# Exploring a nanobody against a Paracoccus response regulator

The target is a DNA-binding response regulator from Paracoccus.

Target sequence, possibly a single domain: MQLDILMIEDEVNIAEAVRFILTRAGWRVDLHGDGDGAIQIIRTQRPRLLILDLMLPNRSGAEILAELRQDADPELAAMPVLMLTARGQVGDAGGQADAVLSKPFDNDDLRAMVRKMLS

Starting nanobody, numbered sequentially along the chain: ELQLVESGGGLVQAGGSLTVSCAASGFTISSAAMGWSRQAPGKERELVAGIFWGGDTTYADTVKGRFTISRDNAKNTLYLQMNSLKPEDTAMYYCARASLDVNTGRFTPIYWGQGTQVTVSG

Structure prediction before any mutation:
């Protein structure tokens, strides 16, 4: 069965809290904690929604998103993306994302946005 | 390849109605925030209508009550129904895929079509 949500987030406490909330909402959620290898996992798992942190070790979320949008596979290139940013990092970093949410965020706001993007 | 192709523009008398459409390819419009922007001669491009993934809509105050944005997911096509047209509505109308800033609610177009001209006379 297809994964609903893949989250790329290096902060384990944030990632696990988000997984808990989204799994309770009925979605299948998987996590990856590093910018390295992220694009290969995205290509393999083909989630319905990618939650992508801008600030990741080794490879930024912006670099990952840019590569994804240029993928030859139209399903990957058009994948819905929710970018997580730090406050003050608004701008070009989220320019190809479908939505941008600044940290710190309310978990209810995250869940509501995910529900809209998966509907 | 991602493409947005607008059509349905034309000349219409003030008080009239017109529907413009936007055929999307290379992505599924139901998985994106979509909108219509317009640019009148000598003016900056402005967002006039947006539609979110779940079907919620937003409108500029200048068109609220007169324009209706909708989509047909089976045809992957976005529409703008324009009623009670005024000469001030004369503009090039652009279909857009947009990014939503969740914190501010700001709807920012990130990819545009070529546009379709709407001219309102009288």
């Amino acid at each position: 069965m297809q994964l609903d949500i893949l989250m790329i987030e290096d902060e384990v406490n944030i990632a696990e809290a988000v997984r808990f909330i989204l799994t309770r909402a009925g979605w299948r959620v998987d996590l990856h904690g590093d910018g390295d290898g992220a694009i290969q996992i995205i290509r393999t798992q083909r989630p319905r929604l990618l939650i992508l942190d801008l600030m990741l070790p080794n490879r930024s979320g912006a670099e990952i998103l840019a590569e994804l949008r240029q993928d030859a596979d139209p399903e990957l290139a058009a994948m819905p993306v929710l970018m997580l940013t730090a406050r003050g990092q608004v701008g070009d970093a989220g320019g190809q994302a479908d939505a941008v949410l600044s940290k710190p965020f309310d978990n209810d706001d995250l869940r509501a946005m995910v529900r809209k993007m998966l509907s | 390849e991602l493409q947005l192709v607008e059509s349905g523009g034309g000349l219409v008398q003030a008080g009239g109605s017109l529907t413009v459409s936007c055929a999307a390819s290379g992505f599924t419009i139901s998985s994106a925030a979509m909108g219509w922007s317009r640019q009148a001669p000598g003016k900056e491009r402005e967002l006039v209508a947006g539609i979110f993934w779940g079907g919620d809509t937003t409108y500029a105050d200048t068109v609220k009550g007169r324009f209706t944005i909708s989509r047909d997911n089976a045809k992957n096509t976005l529409y703008l129904q324009m009623n009670s047209l005024k000469p001030e509505d004369t503009a090039m109308y652009y279909c857009a895929r947009a990014s939503l800033d969740v914190n501010t609610g700001r709807f920012t177009p990130i990819y545009w079509g070529q546009g379709t001209q709407v001219t309102v006379s009288g």

The structures and binding effects described here may be plausible, but all are computed rather than measured.

## S to V at position 99, D to T at 101, N to Y at 103

Problem: What do these three replacements in the binder's CDR3 loop do?

Solution: They bring a predicted loss, so the starting design stays. Originally, binder S99 hydrogen-bonds to the backbone of target A97, binder N103 hydrogen-bonds to target S102, and binder D101 makes only glancing contact. Disrupting those bonds may be the cost, but the variant has no reliable pose to inspect.

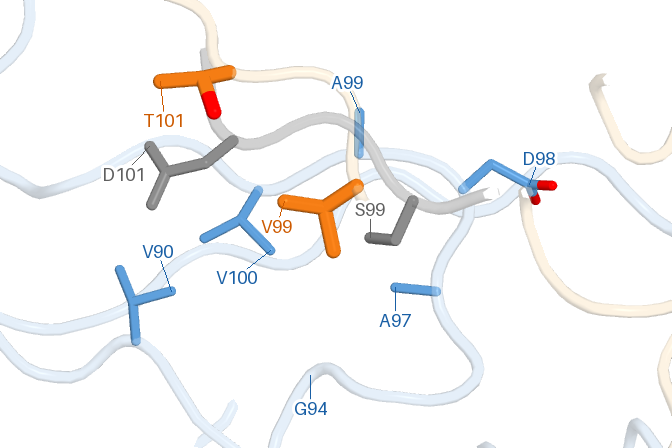
Binder S to V at position 99 and D to T at 101, with old side chains gray, new ones orange, and target residues including V90 and A97 blue. In every panel, a dashed line is a polar contact in that particular model; the text follows the consensus of the predictions, so the two can differ.

## W to S at position 53

Problem: How does a much smaller side chain fare in CDR2?

Solution: It is expected to reduce affinity. Binder W53 rests against target D98, M113, K116 and M117, and with serine no convincing complex emerges. Serine is probably too small to cover this largely greasy patch.

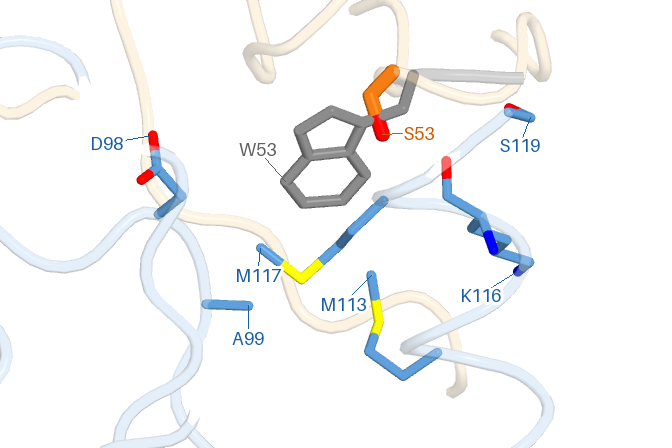
W to S at position 53, overlaid on the earlier pose beside target M113, K116 and M117.

## S to V at position 31, S to M at 99, L to M at 100

Problem: What about a valine in CDR1 and two methionines in CDR3?

Solution: The result is a predicted loss. Methionine cannot reproduce the hydroxyl bond from binder S99 to target A97. Binder L100 pairs with target D98 and V100 through its backbone, which methionine could do in principle, but the variant's placement is uncertain.

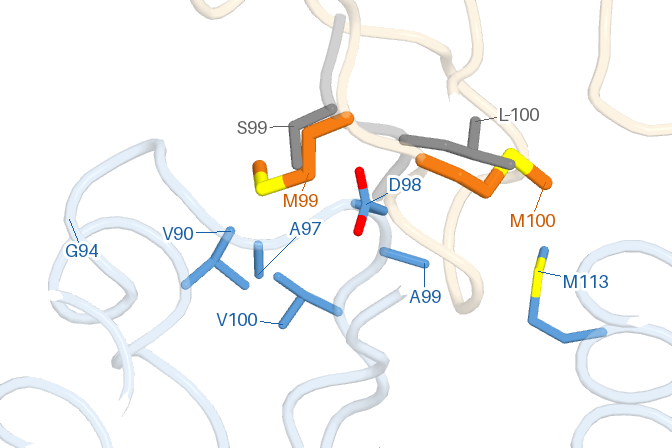
S to M at position 99 and L to M at 100, near target A97, V100 and M113.

## S to W at position 31, R to V at 97

Problem: How does the binder respond to hydrophobic residues at these CDR1 and CDR3 sites?

Solution: The pair is expected to reduce affinity. Binder S31 only grazes target P80, while binder R97 forms a salt bridge with target D98. Valine cannot keep that bridge, a plausible cause, although no dependable structure confirms it.

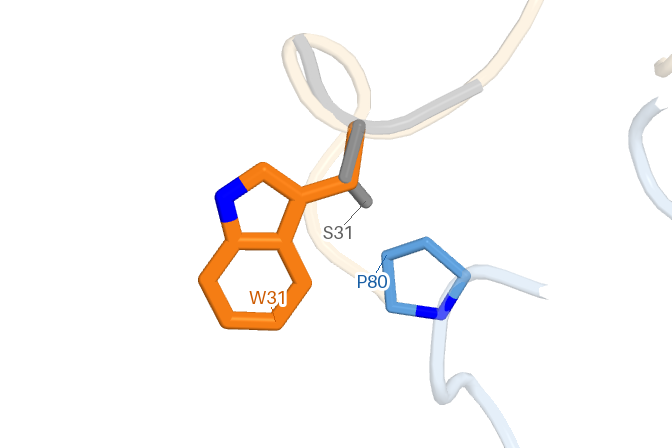
S to W at position 31, superimposed on the earlier pose near target P80.

## W to S at position 53, R to K at 97

Problem: What if serine in CDR2 comes with a charge-preserving CDR3 replacement?

Solution: This is a predicted loss, with no settled pose. Lysine might retain the salt bridge to target D98, but serine gives up tryptophan's broad packing surface. That replacement is already unfavorable alone, so we learn little about lysine.

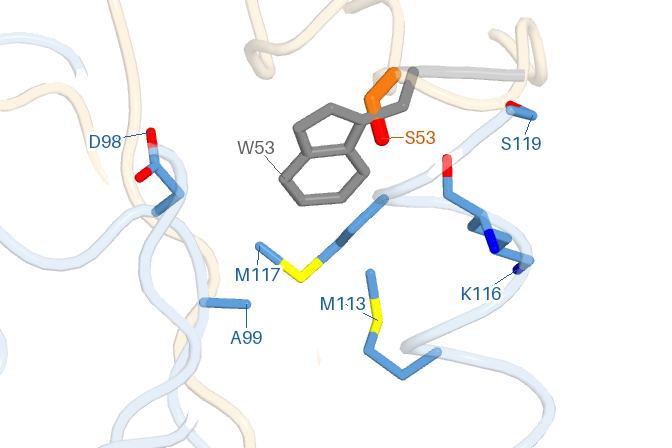
W to S at position 53, placed on the earlier pose with target D98, M113 and M117.

## N to F at position 103

Problem: Does an aromatic ring suit this CDR3 position?

Solution: Phenylalanine is expected to reduce affinity, and the starting design remains the best so far. The ring cannot form the hydrogen bonds that binder N103 makes to the backbone and side chain of target S102. The new binding mode is unclear, but this single replacement suggests that those bonds matter.

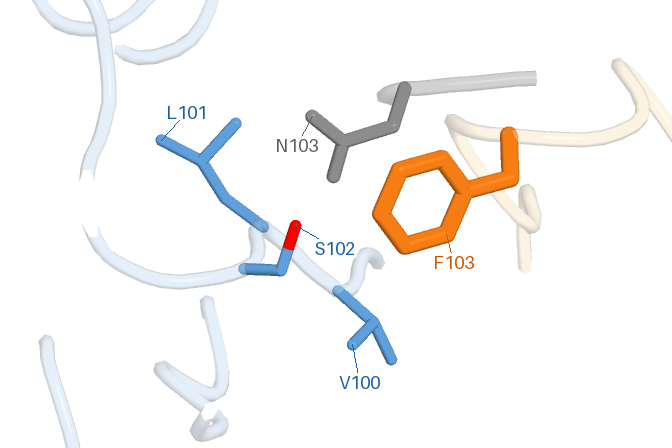
N to F at position 103, beside target V100, L101 and S102.

## S to R at position 31, A to L at 98

Problem: What comes of arginine in CDR1 together with leucine in CDR3?

Solution: A large predicted gain makes this the best design so far, and both replacements carry forward. Binder position 31 goes from brushing target P80 to sitting near target R48, a like charge. Binder L98, like the alanine before it, hardly reaches target D98. These contacts do not explain the gain, and neither replacement can take sole credit.

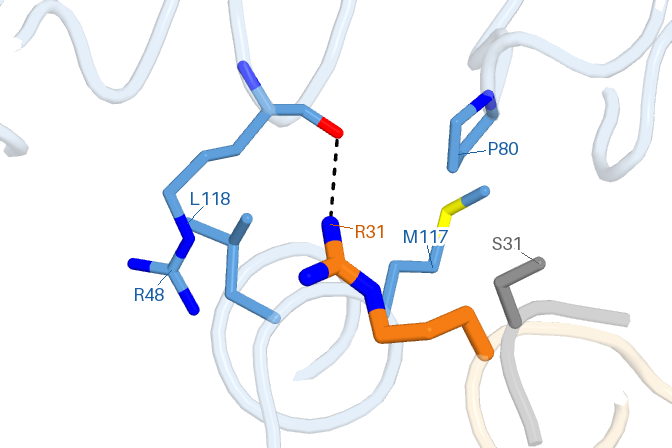
S to R at position 31, with target R48, P80, M117 and L118.

## W to Y at position 53, L to I at 100, I to Y at 110

Problem: How do two conservative replacements combine with a new CDR3 tyrosine?

Solution: Together they are expected to enhance affinity, and all three are kept. Binder Y53 retains the packing against target M113, K116 and M117. Binder I100 preserves the backbone pairing and adds contact with target A99.

Where binder I110 meets only target Q96, Y110 lies along target G95 through D98 and hydrogen-bonds to D98. A ring tipped with a hydroxyl seems well suited to this polar loop, though this variant alone cannot separate the effects.

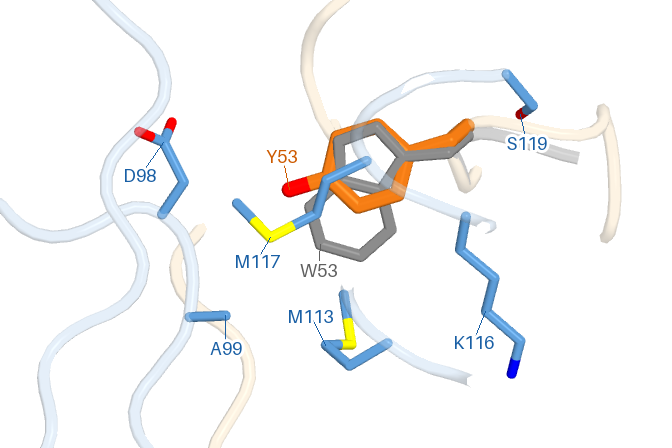
W to Y at position 53, facing target M113, K116 and M117.

## G to I at position 26, I to L at 100, Y to L at 110

Problem: What is the effect of these aliphatic replacements in CDR1 and CDR3?

Solution: The predicted loss is large. Binder I26 packs against target P74, which glycine scarcely reaches, but binder L100 loses contact with target A99. Binder L110 covers only target Q96 and A97 and lacks tyrosine's hydrogen bond to target D98, which may be the main cost.

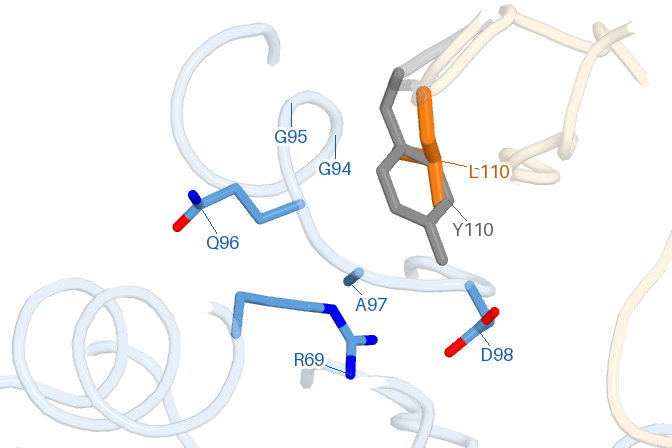
Y to L at position 110, alongside target G95, Q96, A97 and D98.

## R to S at position 31, S to M at 99

Problem: What happens when CDR1 regains its serine and CDR3 takes a methionine?

Solution: The combination is expected to reduce affinity sharply. It removes the arginine near target R48 and the hydroxyl that bonds to target A97. Without a trustworthy pose, either could be responsible.

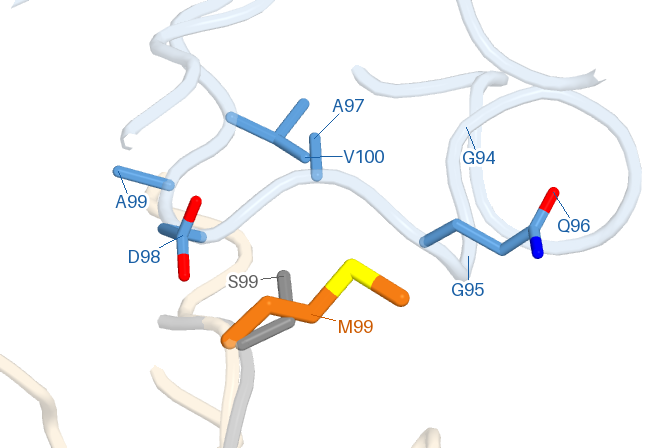
S to M at position 99, overlaid on the earlier pose near target G94 and A97.

## Y to W at position 53, I to L at 100

Problem: How do the original residues at these CDR2 and CDR3 sites compare now?

Solution: Restoring them yields a predicted gain and a new best design so far. Binder W53 adds target D98 to the patch that tyrosine covers, perhaps thanks to its larger ring. Binder L100 keeps isoleucine's contacts, and binder D101 now packs against target V90.

This design differs from the one that introduced binder R31 and L98 only by Y110, so the two steps together support that tyrosine.

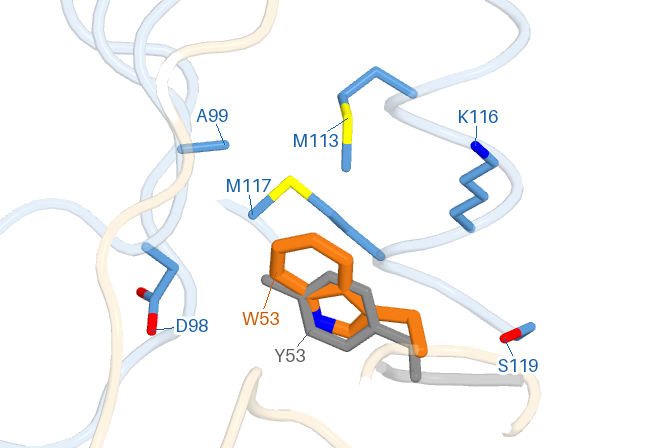
Y to W at position 53, with target D98, M113, K116 and M117.

## R to W at position 31, V to D at 102

Problem: What do an aromatic CDR1 residue and an acidic CDR3 residue bring?

Solution: They bring a large predicted loss. Binder W31 trades proximity to target R48 for packing against target P80. Binder D102 keeps valine's backbone bond to target V100 but no longer packs against it, and binder N103 loses its bond to the target S102 backbone. Aspartate probably fits poorly here, against hydrophobic target L101 and M113 and near the target's negative D109.

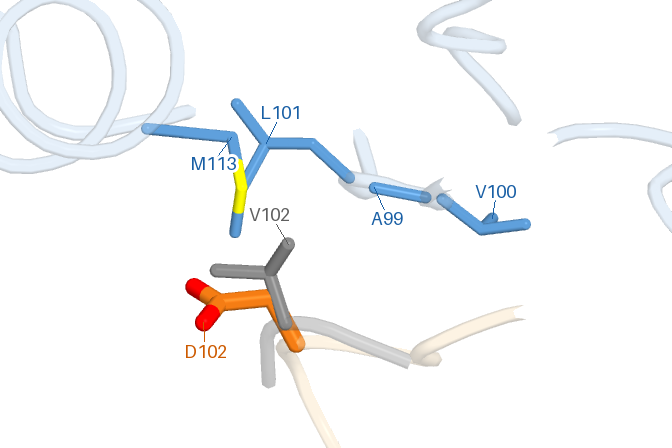
V to D at position 102, among target V100, L101 and M113.

## S to E at position 99, D to S at 101

Problem: What if CDR3's negative charge moves two positions earlier?

Solution: The move is expected to reduce affinity greatly. In the best design so far, binder S99 bonds to the backbones of target G94 and A97, and binder D101 leans on target V90. Glutamate cannot donate hydrogen bonds as serine does, a possible explanation, but the variant cannot be placed with confidence.

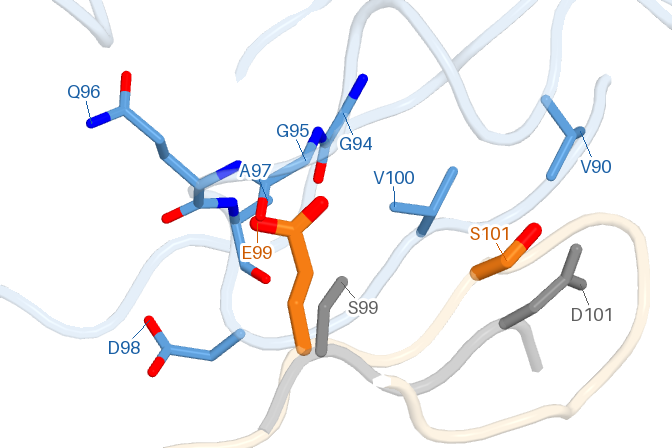
S to E at position 99 and D to S at 101, set on the earlier pose near target V90, G94 and A97.

## R to Y at position 31, R to N at 97

Problem: How do neutral residues compare with these CDR1 and CDR3 arginines?

Solution: A large predicted loss follows, with no well-defined complex. Both arginines sit near positive target residues, so removing them might seem helpful. However, binder R97 also forms a salt bridge with target D98, and both packs against and hydrogen-bonds to target A78. Those contacts may outweigh any repulsion.

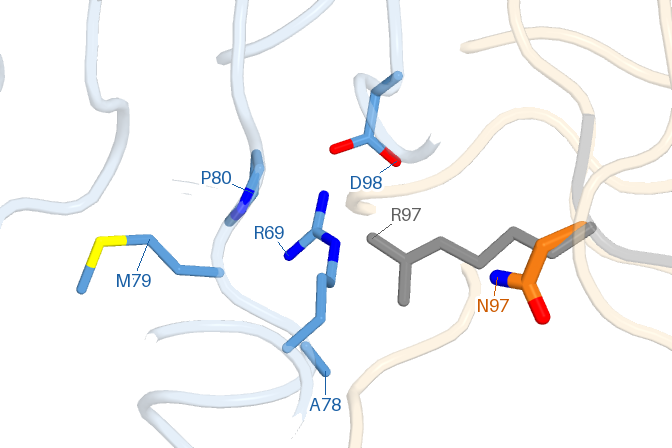
R to N at position 97, near target R69, A78 and D98.

## S to M at position 99, Y to I at 110

Problem: What happens when two hydroxyl-bearing CDR3 residues become nonpolar?

Solution: This is expected to reduce affinity substantially. Binder M99 packs against target G94, A97, D98 and V100 but lacks serine's hydrogen bonds. Binder I110 keeps only target Q96, and binder W53 loses contact with target D98. The added packing apparently cannot make up for what is lost along this loop.

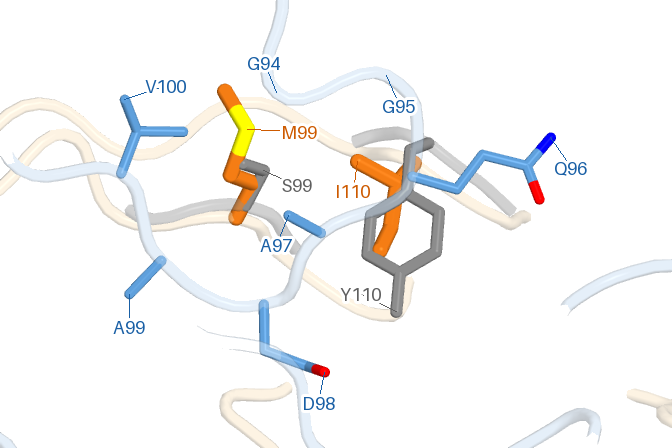
S to M at position 99 and Y to I at 110, along target G94 through V100.

## F to D at position 52

Problem: How does an acid compare with an aromatic ring at this CDR2 site?

Solution: Aspartate gives a predicted gain and is carried forward. Binder F52 has no consistent target contact, whereas D52 packs against target K116 and forms a salt bridge with it. Binder D56 now bridges to the same lysine, so complementary charge is the likely reason.

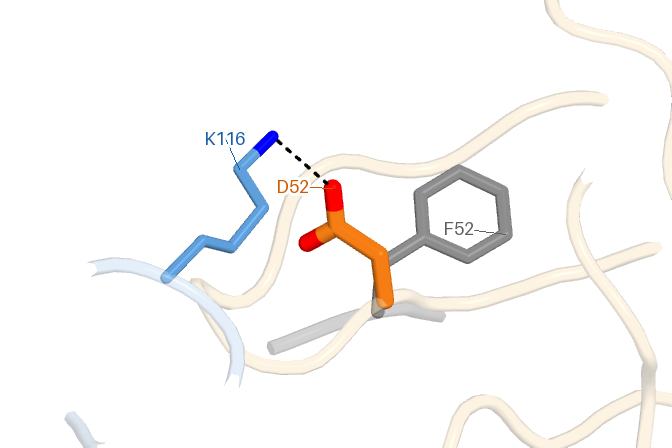
F to D at position 52, beside target K116.

## A to V at position 32, S to R at 99, T to S at 108

Problem: What does a CDR3 arginine do alongside two modest replacements in CDR1 and CDR3?

Solution: The variant shows a large predicted loss. Binder position 32 still only skims target D98, and binder position 108 still has no stable contact. Binder R99 spreads over the target loop, exchanging serine's bonds to target G94 and A97 for one to the G95 backbone.

Binder D101 gains packing against target V100, but binder R97 and Y110 lose theirs against target A78 and G95, respectively. The bulky arginine may be unsettling its neighbors.

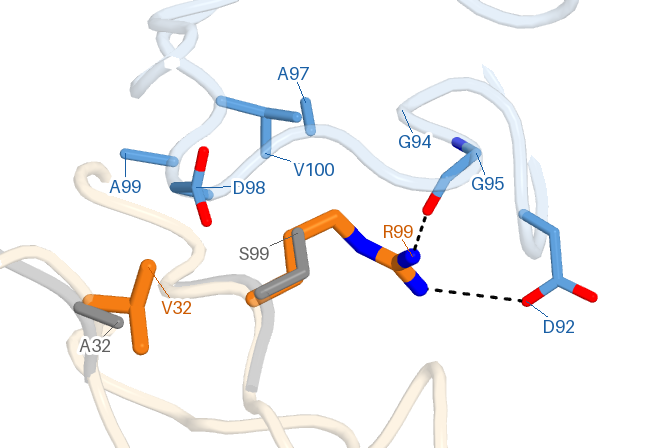
S to R at position 99 and A to V at 32, near target G94, G95, A97 and D98.

## What this target wants from a binder

The best design overall carries S to R at position 31, F to D at 52, A to L at 98 and I to Y at 110. It shows a large predicted gain over the start, with a confidently modelled interface.

Final sequence: ELQLVESGGGLVQAGGSLTVSCAASGFTISRAAMGWSRQAPGKERELVAGIDWGGDTTYADTVKGRFTISRDNAKNTLYLQMNSLKPEDTAMYYCARLSLDVNTGRFTPYYWGQGTQVTVSG

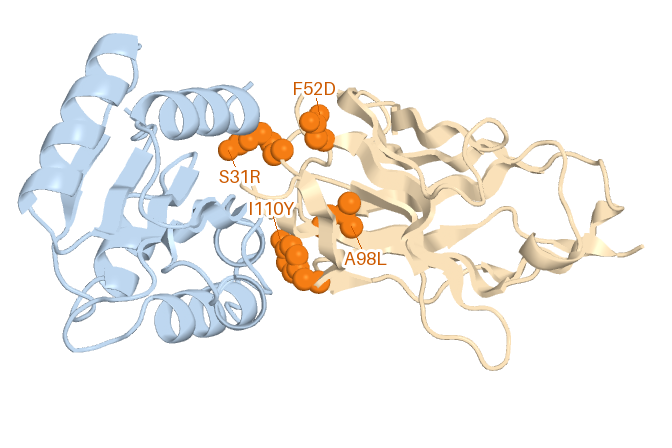
The whole final complex, with the target pale blue, the binder pale orange, and side chains that differ from the start as orange spheres.

The predictions favor a CDR3 that pairs its backbone with target D98 and V100, using hydrophobic binder L100 and V102, both of which also pack against target M113. Around that core they favor specific polar contacts: binder S99 to the backbones of target G94 and A97, binder N103 to target S102, and binder R97 and Y110 to target D98.

In CDR2, they favor a large aromatic at position 53 over target M113 and M117, with acids at binder positions 52 and 56 facing target K116. Binder R31 and L98 are favored as a pair for reasons that remain unclear, although R31 hydrogen-bonds to the backbone of target R48 in the final model.

The predictions disfavor serine at binder position 53 and an aromatic at 103. Variants with a larger residue at 99, an acid at 102, an aliphatic residue in place of Y110, or a replacement for R31 or R97 also fare worse, though each of those includes other changes.